# A nanobody against a class I SAM-dependent methyltransferase

The nanobody covers a surface of helices and adjoining loops on its target, a class I SAM-dependent methyltransferase from Alphaproteobacteria. Aromatic and aliphatic side chains lie there among charged groups and exposed backbone.

Target sequence: MLSALRKTTELFNLGHPKKAGQRLFNGDDALFKAVLSEAARNAEYGCGASTLWVNAFTDVPIVSVDTSRDWLDHVARQAVQPERLTLHHVDLGELGKWGRPKSYAFADRFADYTNSIWDGGSSPDVVLIDGRFRVACFLTCLIEARSGTRILFDDYADREQYHIVEEFTHPVERCGRQALFEVPGQEDLDRTRIDDLITRFRYVMD

Starting nanobody: QVQLQESGGGLVQAGGSLRLSCAASGNIDSIDFSGWYRQAPGKEREFVAAISSDGKTRYADSVKGRFTISRDNAKNTVYLQMNSLKPEDTAVYYCASGVWEYWGQGTQVTVSS

Computed backbone of the complex, before any changes:
């Protein structure tokens, strides 16, 4: 018991601790909870408190990708409905805080992270962006997701570097630090431009 | 940073009731949802019930209809009302909160036949 509790504390110090608070994110989470309560299938870039909340309090299946094996194993052990939770590990080498690679030694695998939630023929109607490579993840969603798929982008409002995605679509709703987007119809997307930006942002770890 | 203190355990006859309490103190803003787990001797810890800050609940199949989890936000306390207790419910009951970062010390529930 005491040894297990100390190991849990060490995981928080080395893994992907979410911010403290009565909410799942740093800021108001009411939009997330409302969207996920009506969702059919969720996919997540970045595993954490949101993953366990959906698994415990909804019947929505989740696919979630993270760079930390230890963190994913911890989350898997705590799942209330393990049959509804699929966890993908993408090994990007040695990690710093928030699952960030410490170097570019595994840069040839960065696209494995952004593509991970799409590899199983997954068809989510909601995607949460709360991990690494957020611009590249968003742009990948524009290519891979069905028109009308909803994207929740955490920590969006005050991070000017993310706003390049508004070249293609604009938030339809905002709550706390999150913005909600809907994937446009294919005829409204410049696929050549999106592919170019994915390449340019492939190495942007934020 | 958060301390969780369970109370309300004890010895009860089968068919009886107990109410467990889990009081949270410290930096309670770090808690989104709370739950109860239990561990019987020689068995793995198992999920019992959970409650979200927005009031949603989840129960293990073995306790549905007999146990009720609730929350008193003014007291920062989560309750587990346990009715129609069975000897199989005998275990140490643990309160957990946050992203499973915080755990209480546990309270013994013993159900005699």
């Amino acid at each position: 018991m005491l040894s297990a509790l100390r190991k849990t504390t060490e995981l928080f110090n080395l893994g992907h601790p979410k911010k403290a608070g009565q909410r799942l994110f740093n800021g108001d989470d009411a939009l997330f909870k409302a969207v996920l309560s009506e969702a059919a299938r969720n996919a997540e870039y970045g595993c954490g408190a949101s993953t366990l909340w959906v698994n415990a309090f909804t019947d929505v299946p989740i696919v979630s990708v993270d760079t930390s094996r230890d963190w994913l194993d911890h989350v898997a052990r705590q799942a209330v409905q393990p049959e509804r939770l699929t966890l993908h590990h993408v090994d990007l080498g040695e990690l710093g805080k928030w699952g960030r690679p410490k170097s570019y030694a595994f840069a040839d695998r960065f696209a494995d992270y952004t593509n991970s939630i799409w590899d199983g023929g997954s068809s989510p109607d909601v995607v949460l962006i709360d991990g690494r490579f957020r611009v590249a993840c968003f742009l990948t969603c524009l290519i891979e997701a069905r028109s009308g798929t909803r994207i929740l982008f955490d920590d969006y409002a005050d991070r000017e570097q993310y706003h390049i995605v508004e070249e293609f679509t604009h938030p339809v709703e905002r709550c706390g630090r999150q913005a909600l987007f809907e994937v446009p119809g294919q005829e409204d997307l410049d696929r050549t431009r999106i592919d170019d930006l994915i390449t340019r942002f492939r190495y942007v770890m934020d | 940073q958060v301390q969780l203190q369970e109370s309300g355990g004890g010895l009860v006859q089968a068919g009886g009731s107990l109410r467990l309490s889990c009081a949270a103190s410290g930096n309670i803003d770090s808690i989104d949802f709370s739950g109860w787990y239990r561990q019987a001797p020689g068995k793995e810890r198992e999920f019992v019930a959970a409650i979200s800050s927005d009031g949603k609940t989840r129960y293990a199949d073995s306790v549905k209809g007999r146990f009720t989890i609730s929350r008193d936000n003014a007291k920062n306390t989560v309750y587990l009302q346990m009715n129609s207790l069975k000897p199989e419910d005998t275990a140490v009951y643990y309160c957990a909160s946050g992203v499973w970062e915080y755990w209480g010390q546990g309270t013994q529930v013993t159900v005699s036949s």

Numbering is sequential along each chain, not by an antibody scheme. Structures are predicted, and each effect reflects a model's assessment of the interface rather than a measurement. Each step is compared with the parent, the best design so far. Residues belong to the nanobody unless marked as the target's.

## 1. Phe33→Gln and Ser52→Ile

This variant ranks far lower, with no reliable pose. In the parent, Phe33 of CDR1 lies against target Leu52, Trp53 and Phe57, while Ser52 of CDR2 hydrogen-bonds to that tryptophan. Glutamine probably suits this hydrophobic patch poorly, and isoleucine may crowd it.

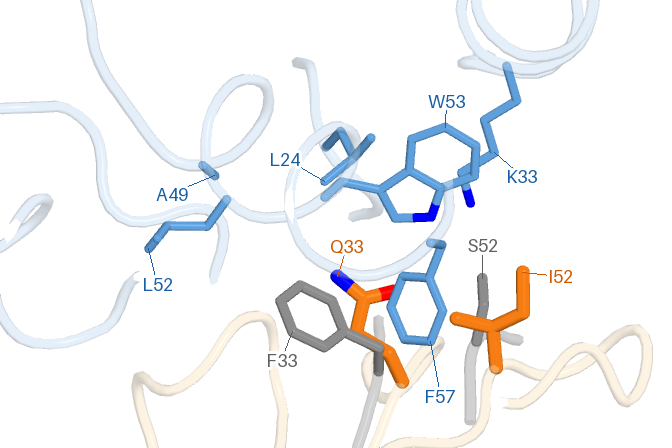
Phe33→Gln and Ser52→Ile near target Leu52, Trp53 and Phe57, with old side chains gray, new ones orange and target residues blue. Only one of the repeated predictions is pictured each time, with dashes for its possible hydrogen bonds; the description keeps to bonds found in a majority of the models.

## 2. Ser52→Asn and Arg58→Asn

By the model, binding becomes much less likely. Arg58 of CDR2 forms a salt bridge with target Asp59 and hydrogen-bonds to the backbone of target Ala56 and Thr58. Short, neutral asparagine keeps only the Ala56 bond among these, and Asn52 gives up the hydrogen bond to target Trp53.

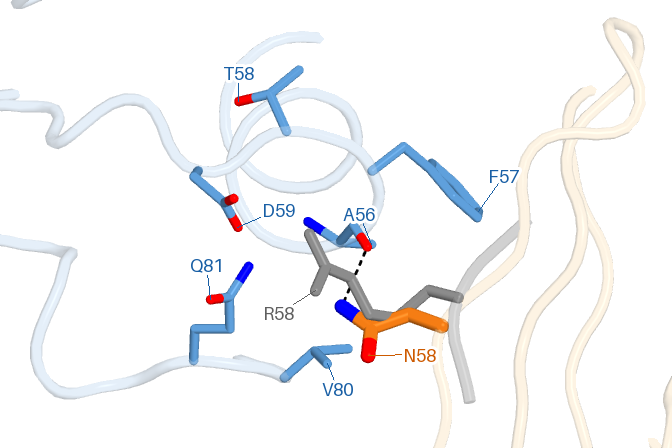
Arg58→Asn beside target Ala56, Thr58 and Asp59.

## 3. Arg58→Asn and Val99→Ile

The pair ranks lower. In CDR3, Ile99 reaches beyond target Ala49 to Phe12, Leu52 and Trp71, but Asn58 again lacks the salt bridge. The extra hydrophobic contact apparently cannot replace the arginine.

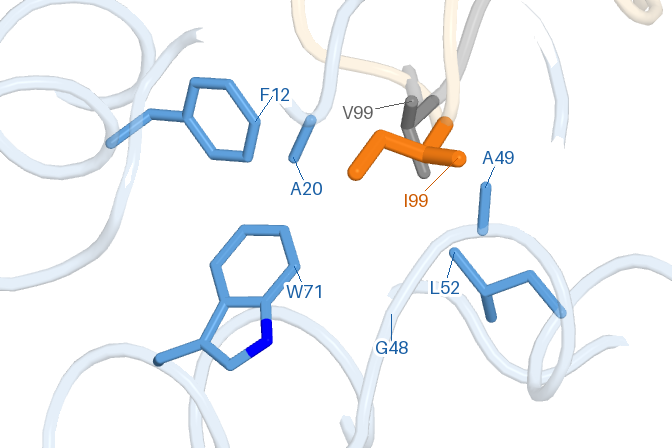
Val99→Ile among target Phe12, Ala49, Leu52 and Trp71.

## 4. Asp54→Glu and Trp100→Tyr

The design ranks higher and becomes the parent. Asp54 of CDR2 only grazes target Lys33 and Trp53; glutamate, one methylene longer, forms a salt bridge with the lysine and takes over from Ser52 in hydrogen-bonding to the tryptophan. Tyr100 keeps target Gln78 but loses Leu52, so Glu54 is the likelier contributor, though neither is tested alone.

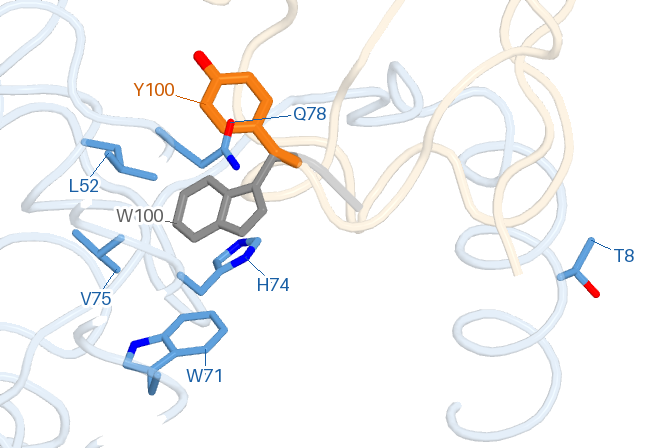
Trp100→Tyr near target Leu52 and Gln78.

## 5. Asp29→Asn and Glu54→His

A much lower rank follows. Histidine lacks the negative charge that pairs with target Lys33, and it loses the bond to target Trp53. Position 29 goes from marginal contact to no steady contact. The pose shifts, taking Phe33 off target Leu52 and Trp53.

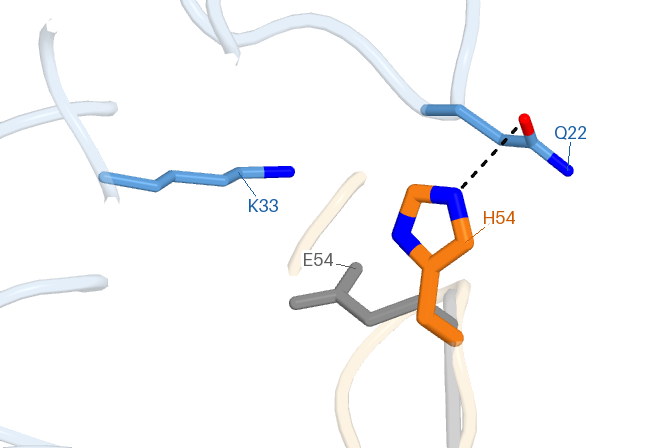
Glu54→His near target Gln22 and Lys33, with the old binder laid onto the new pose.

## 6. Ser53→Thr and Glu54→Gln

The model finds this variant far less likely to bind and cannot place it confidently. Glutamine has glutamate's length without its charge, again suggesting that the salt bridge matters. Threonine's added methyl may also disturb the hydrogen bonds Ser53 makes to target Lys33 and the Gln22 backbone.

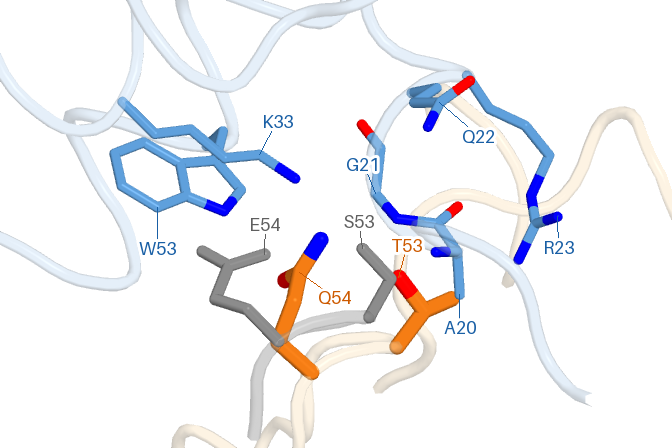
Ser53→Thr and Glu54→Gln near target Gln22, Lys33 and Trp53.

## 7. Ser30→Gly, Ser53→Asn and Val99→Ala

Together these rank higher, and all are carried forward. Gly30 only brushes the target, Asn53 loses the serine's hydrogen bonds, and Ala99 keeps target Ala49 and a backbone bond to His74 while releasing Leu52 and Trp71. Elsewhere, framework Tyr37 gains a hydrogen bond to the target Gln78 backbone, and Glu101 meets target Trp71. The local contacts do not explain the gain; the nanobody may simply seat better.

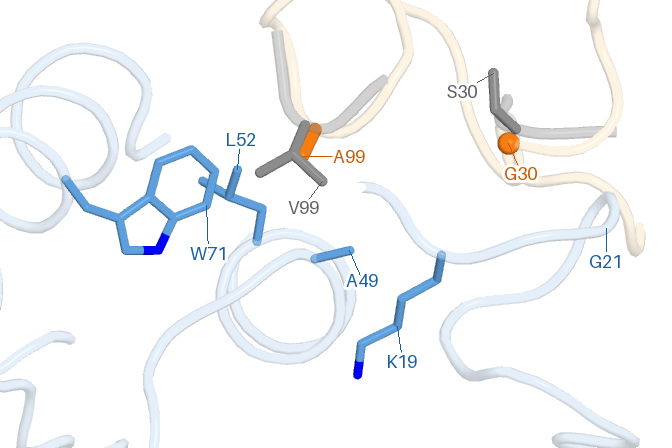
Val99→Ala and Ser30→Gly near target Gly21, Ala49 and Leu52, with the old binder laid onto the new pose.

## 8. Gly30→Tyr and Ala99→Gly

The rank is essentially unchanged, and the parent stays. Tyr30 just skims target Asn13 and Leu14. Gly99 retains the bond to target His74, which needs no side chain, while Phe33 picks up the vacated contact with target Ala49.

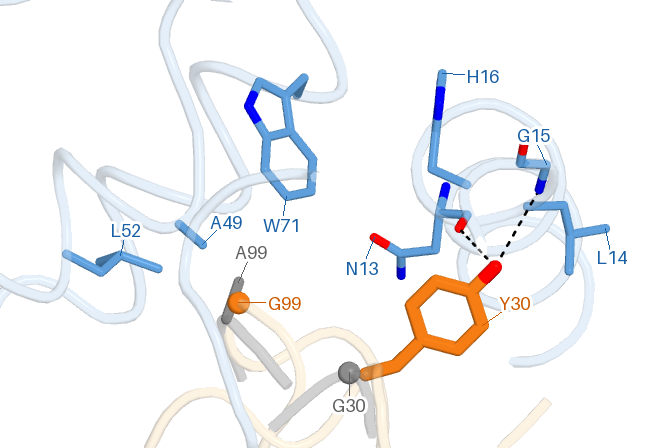
Ala99→Gly and Gly30→Tyr near target Asn13, Leu14 and Ala49.

## 9. Arg58→His and Glu101→Tyr

This combination ranks far lower. Tyr101 rests against target Trp71 as glutamate does. His58 still touches target Ala56 and Val80 but loses the links to Asp59 and Thr58, the more probable cause.

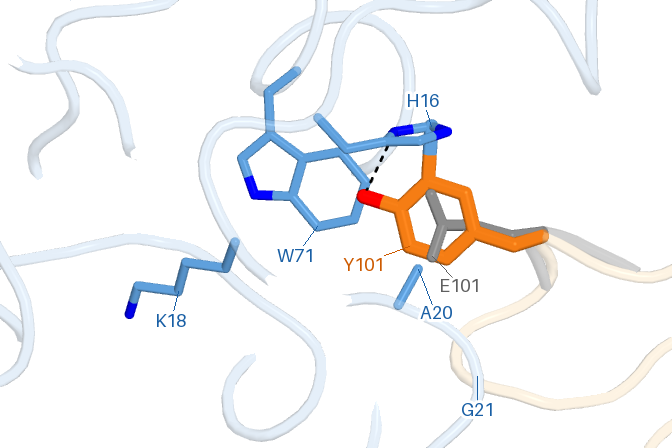
Glu101→Tyr near target Trp71, with the old binder laid onto the new pose.

## 10. Ile28→Val, Ser52→Val and Tyr100→Phe

Predicted binding is much less likely, and no dependable pose emerges. Ile28 is peripheral in the parent, and phenylalanine preserves the ring that now meets target Leu52 and Gln78. Branched valine may fit badly where Ser52 touches target Phe57, but the effects cannot be separated.

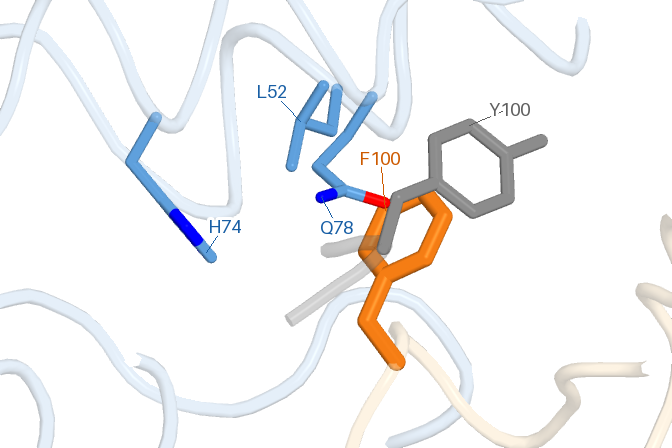
Tyr100→Phe near target Leu52, His74 and Gln78.

## 11. Asp29→Asn and Asn53→Tyr

The variant ranks lower. In this parent, Asp29 makes backbone-to-backbone hydrogen bonds with target Gly21 and Gln22. Asn29 loses them, perhaps through a change in loop shape. Tyr53 gains target Arg23, but Glu54 packs less closely against target Trp53.

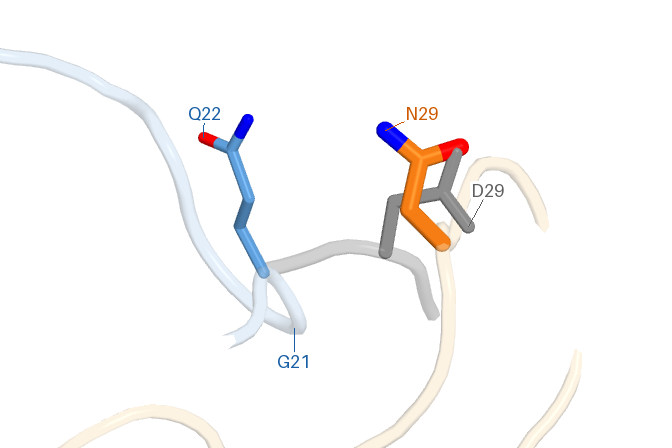
Asp29→Asn beside target Gly21 and Gln22, with the old binder laid onto the new pose.

## 12. Ala50→Glu, Ala99→Ile and Tyr102→His

The rank falls steeply, and the pose is uncertain. Ala50 sits against target Phe57, where burying a larger, charged side chain is probably costly. Isoleucine at 99 is accommodated in step 3 and Tyr102 makes little contact, leaving Glu50 the main suspect.

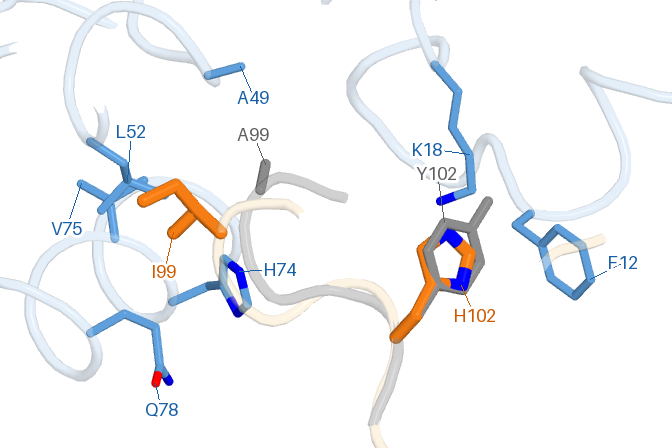
Ala99→Ile and Tyr102→His near target Phe12, Lys18 and Ala49, with the variant laid onto the earlier design's pose.

## 13. Ile51→Val and Tyr100→Ile

By the model, this design is less likely to bind. Position 51 remains marginal, whereas Ile100 loses the ring's packing against target Leu52 and Gln78. The pose shifts and Phe33 leaves target Leu24 and Trp53, suggesting that an aromatic residue at 100 helps hold the orientation.

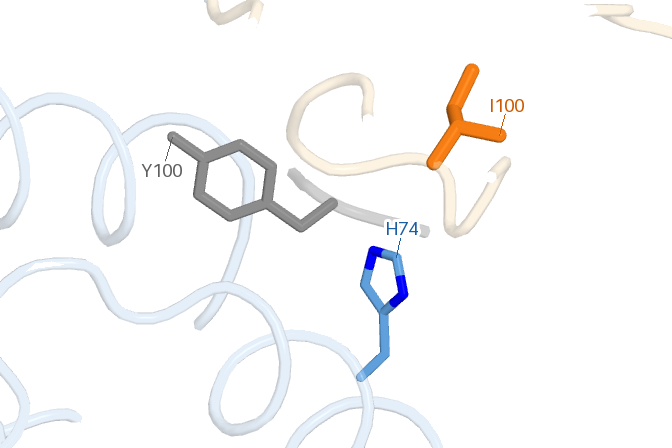
Tyr100→Ile near target His74, with the old binder laid onto the new pose.

## 14. Ile31→Gln and Thr57→Phe

These substitutions rank lower. Gln31 gains a backbone bond with target Gly21, and the nanobody's new phenylalanine hardly reaches target Phe57. The pose shifts, separating Ala99 from target His74 and Glu101 from target Trp71, losses that may outweigh the new bond.

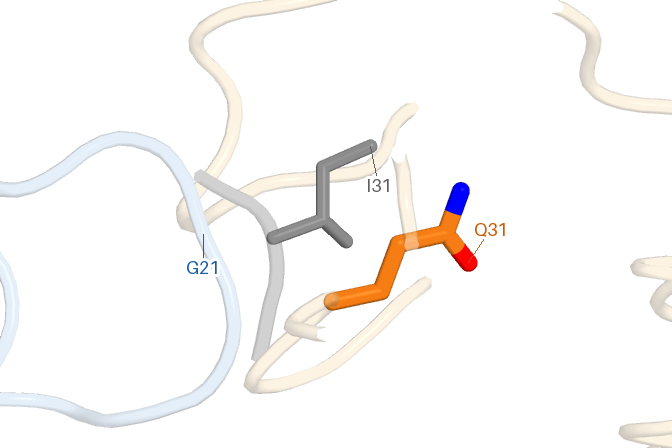
Ile31→Gln beside target Gly21.

## 15. Gly98→Phe and Tyr100→Trp

The result ranks higher and becomes the parent. Gly98 has no steady contact, but phenylalanine lays its ring against target Ala20 and Gly21, whose small size leaves the backbone accessible. Asp29 and Asp32 gain backbone bonds to the same loop. The restored Trp100 touches the same residues as tyrosine, which points to Phe98 without isolating it.

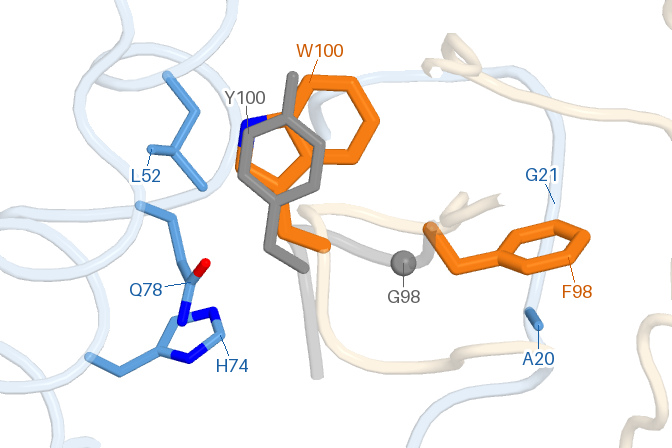
Gly98→Phe and Tyr100→Trp near target Ala20, Gly21, Leu52 and Gln78.

## 16. Asp29→Ser, Phe33→Ile and Ser52→Val

This variant ranks far lower and has no trustworthy pose. Isoleucine is hydrophobic but probably cannot span target Leu24, Leu52, Trp53 and Phe57 as the ring does. Branching at 52 recurs, and Ser29 may disturb the backbone pairing with target Ala20 and Gln22.

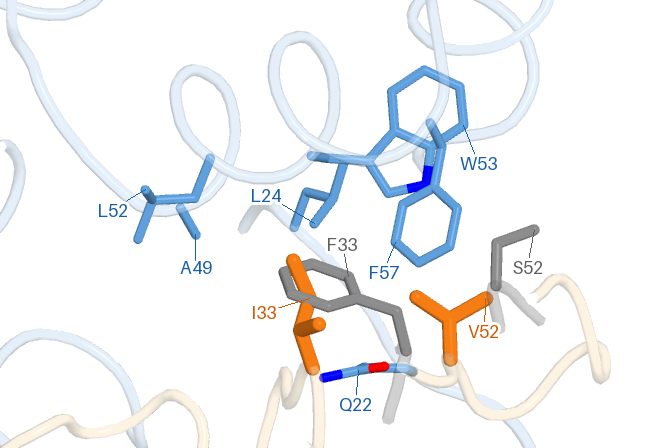
Phe33→Ile and Ser52→Val near target Leu24, Leu52, Trp53 and Phe57.

## 17. Ile28→Leu, Asp29→Ser and Glu101→Gly

The model rates binding as much less likely. Leu28 makes no lasting contact, Ser29 trades target Ala20 and Gln22 for Lys18, and Gly101 has no side chain to meet target Phe12 and Trp71. The pose shifts, and Asp32 and Phe98 also lose contacts with the target loop.

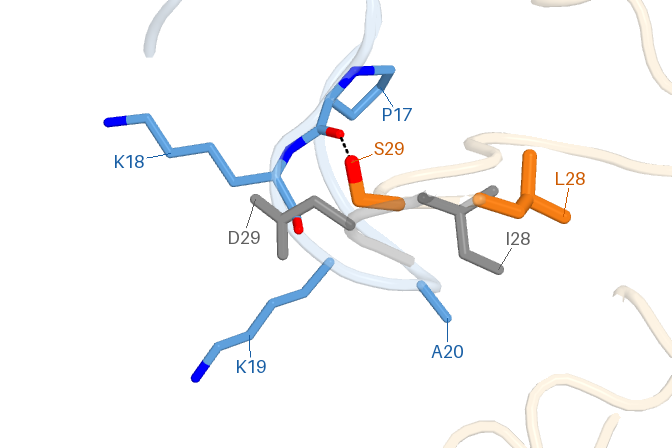
Asp29→Ser and Ile28→Leu near target Lys18 and Ala20, with the old binder laid onto the new pose.

## 18. Asn53→Ser, Arg58→Lys and Ala99→Val

The design ranks far lower. Ser53 and Val99, both starting residues, add contacts with target Gln22 and with Leu52 and Trp71, respectively. Lys58 keeps the positive charge yet forms neither the salt bridge nor the backbone bonds, and the pose shifts. Arginine's broad guanidinium group seems to matter beyond its charge.

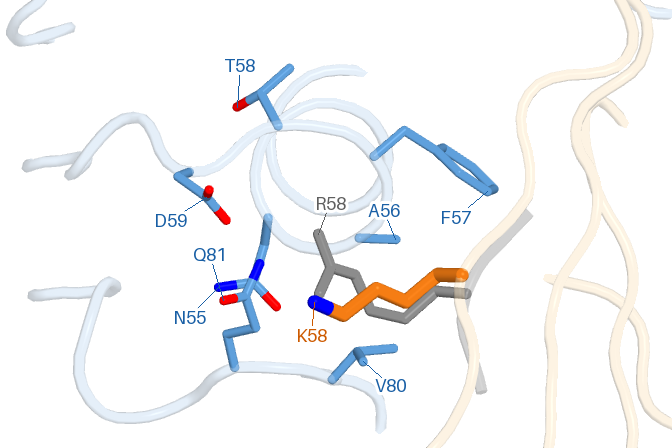
Arg58→Lys near target Ala56, Thr58 and Asp59.

## The preferred design and its interface

The design from step 15 is the best overall and ranks far higher than the start, with a confidently predicted interface. It carries Ser30→Gly, Ser53→Asn, Asp54→Glu, Gly98→Phe and Val99→Ala.

Final nanobody: QVQLQESGGGLVQAGGSLRLSCAASGNIDGIDFSGWYRQAPGKEREFVAAISNEGKTRYADSVKGRFTISRDNAKNTVYLQMNSLKPEDTAVYYCASFAWEYWGQGTQVTVSS

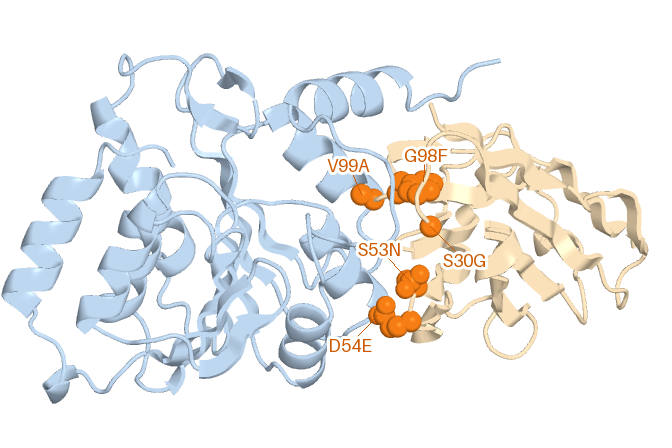
The final complex, with the target pale blue, the nanobody pale orange and side chains that differ from the start as orange spheres.

Because substitutions always come in groups, preferences at single positions are inferences. The predictions favor Phe33 on the hydrophobic patch around target Trp53 and Phe57, with small residues at 50 and 52. Flanking it, they favor Glu54 for target Lys33 and Trp53, and Arg58 for target Asp59 and the neighboring backbone.

In CDR3, they favor a ring at 98 against target Ala20 and Gly21, a small residue at 99, an aromatic at 100, and a side chain at 101 that reaches target Trp71. Asp29 and Asp32 pair with the target loop's backbone, while position 30 appears tolerant.

The predictions disfavor charge at 50, branching at 52, loss of the acid at 29 or 54, loss of the ring at 33 or 100, and replacement of Arg58, even by lysine.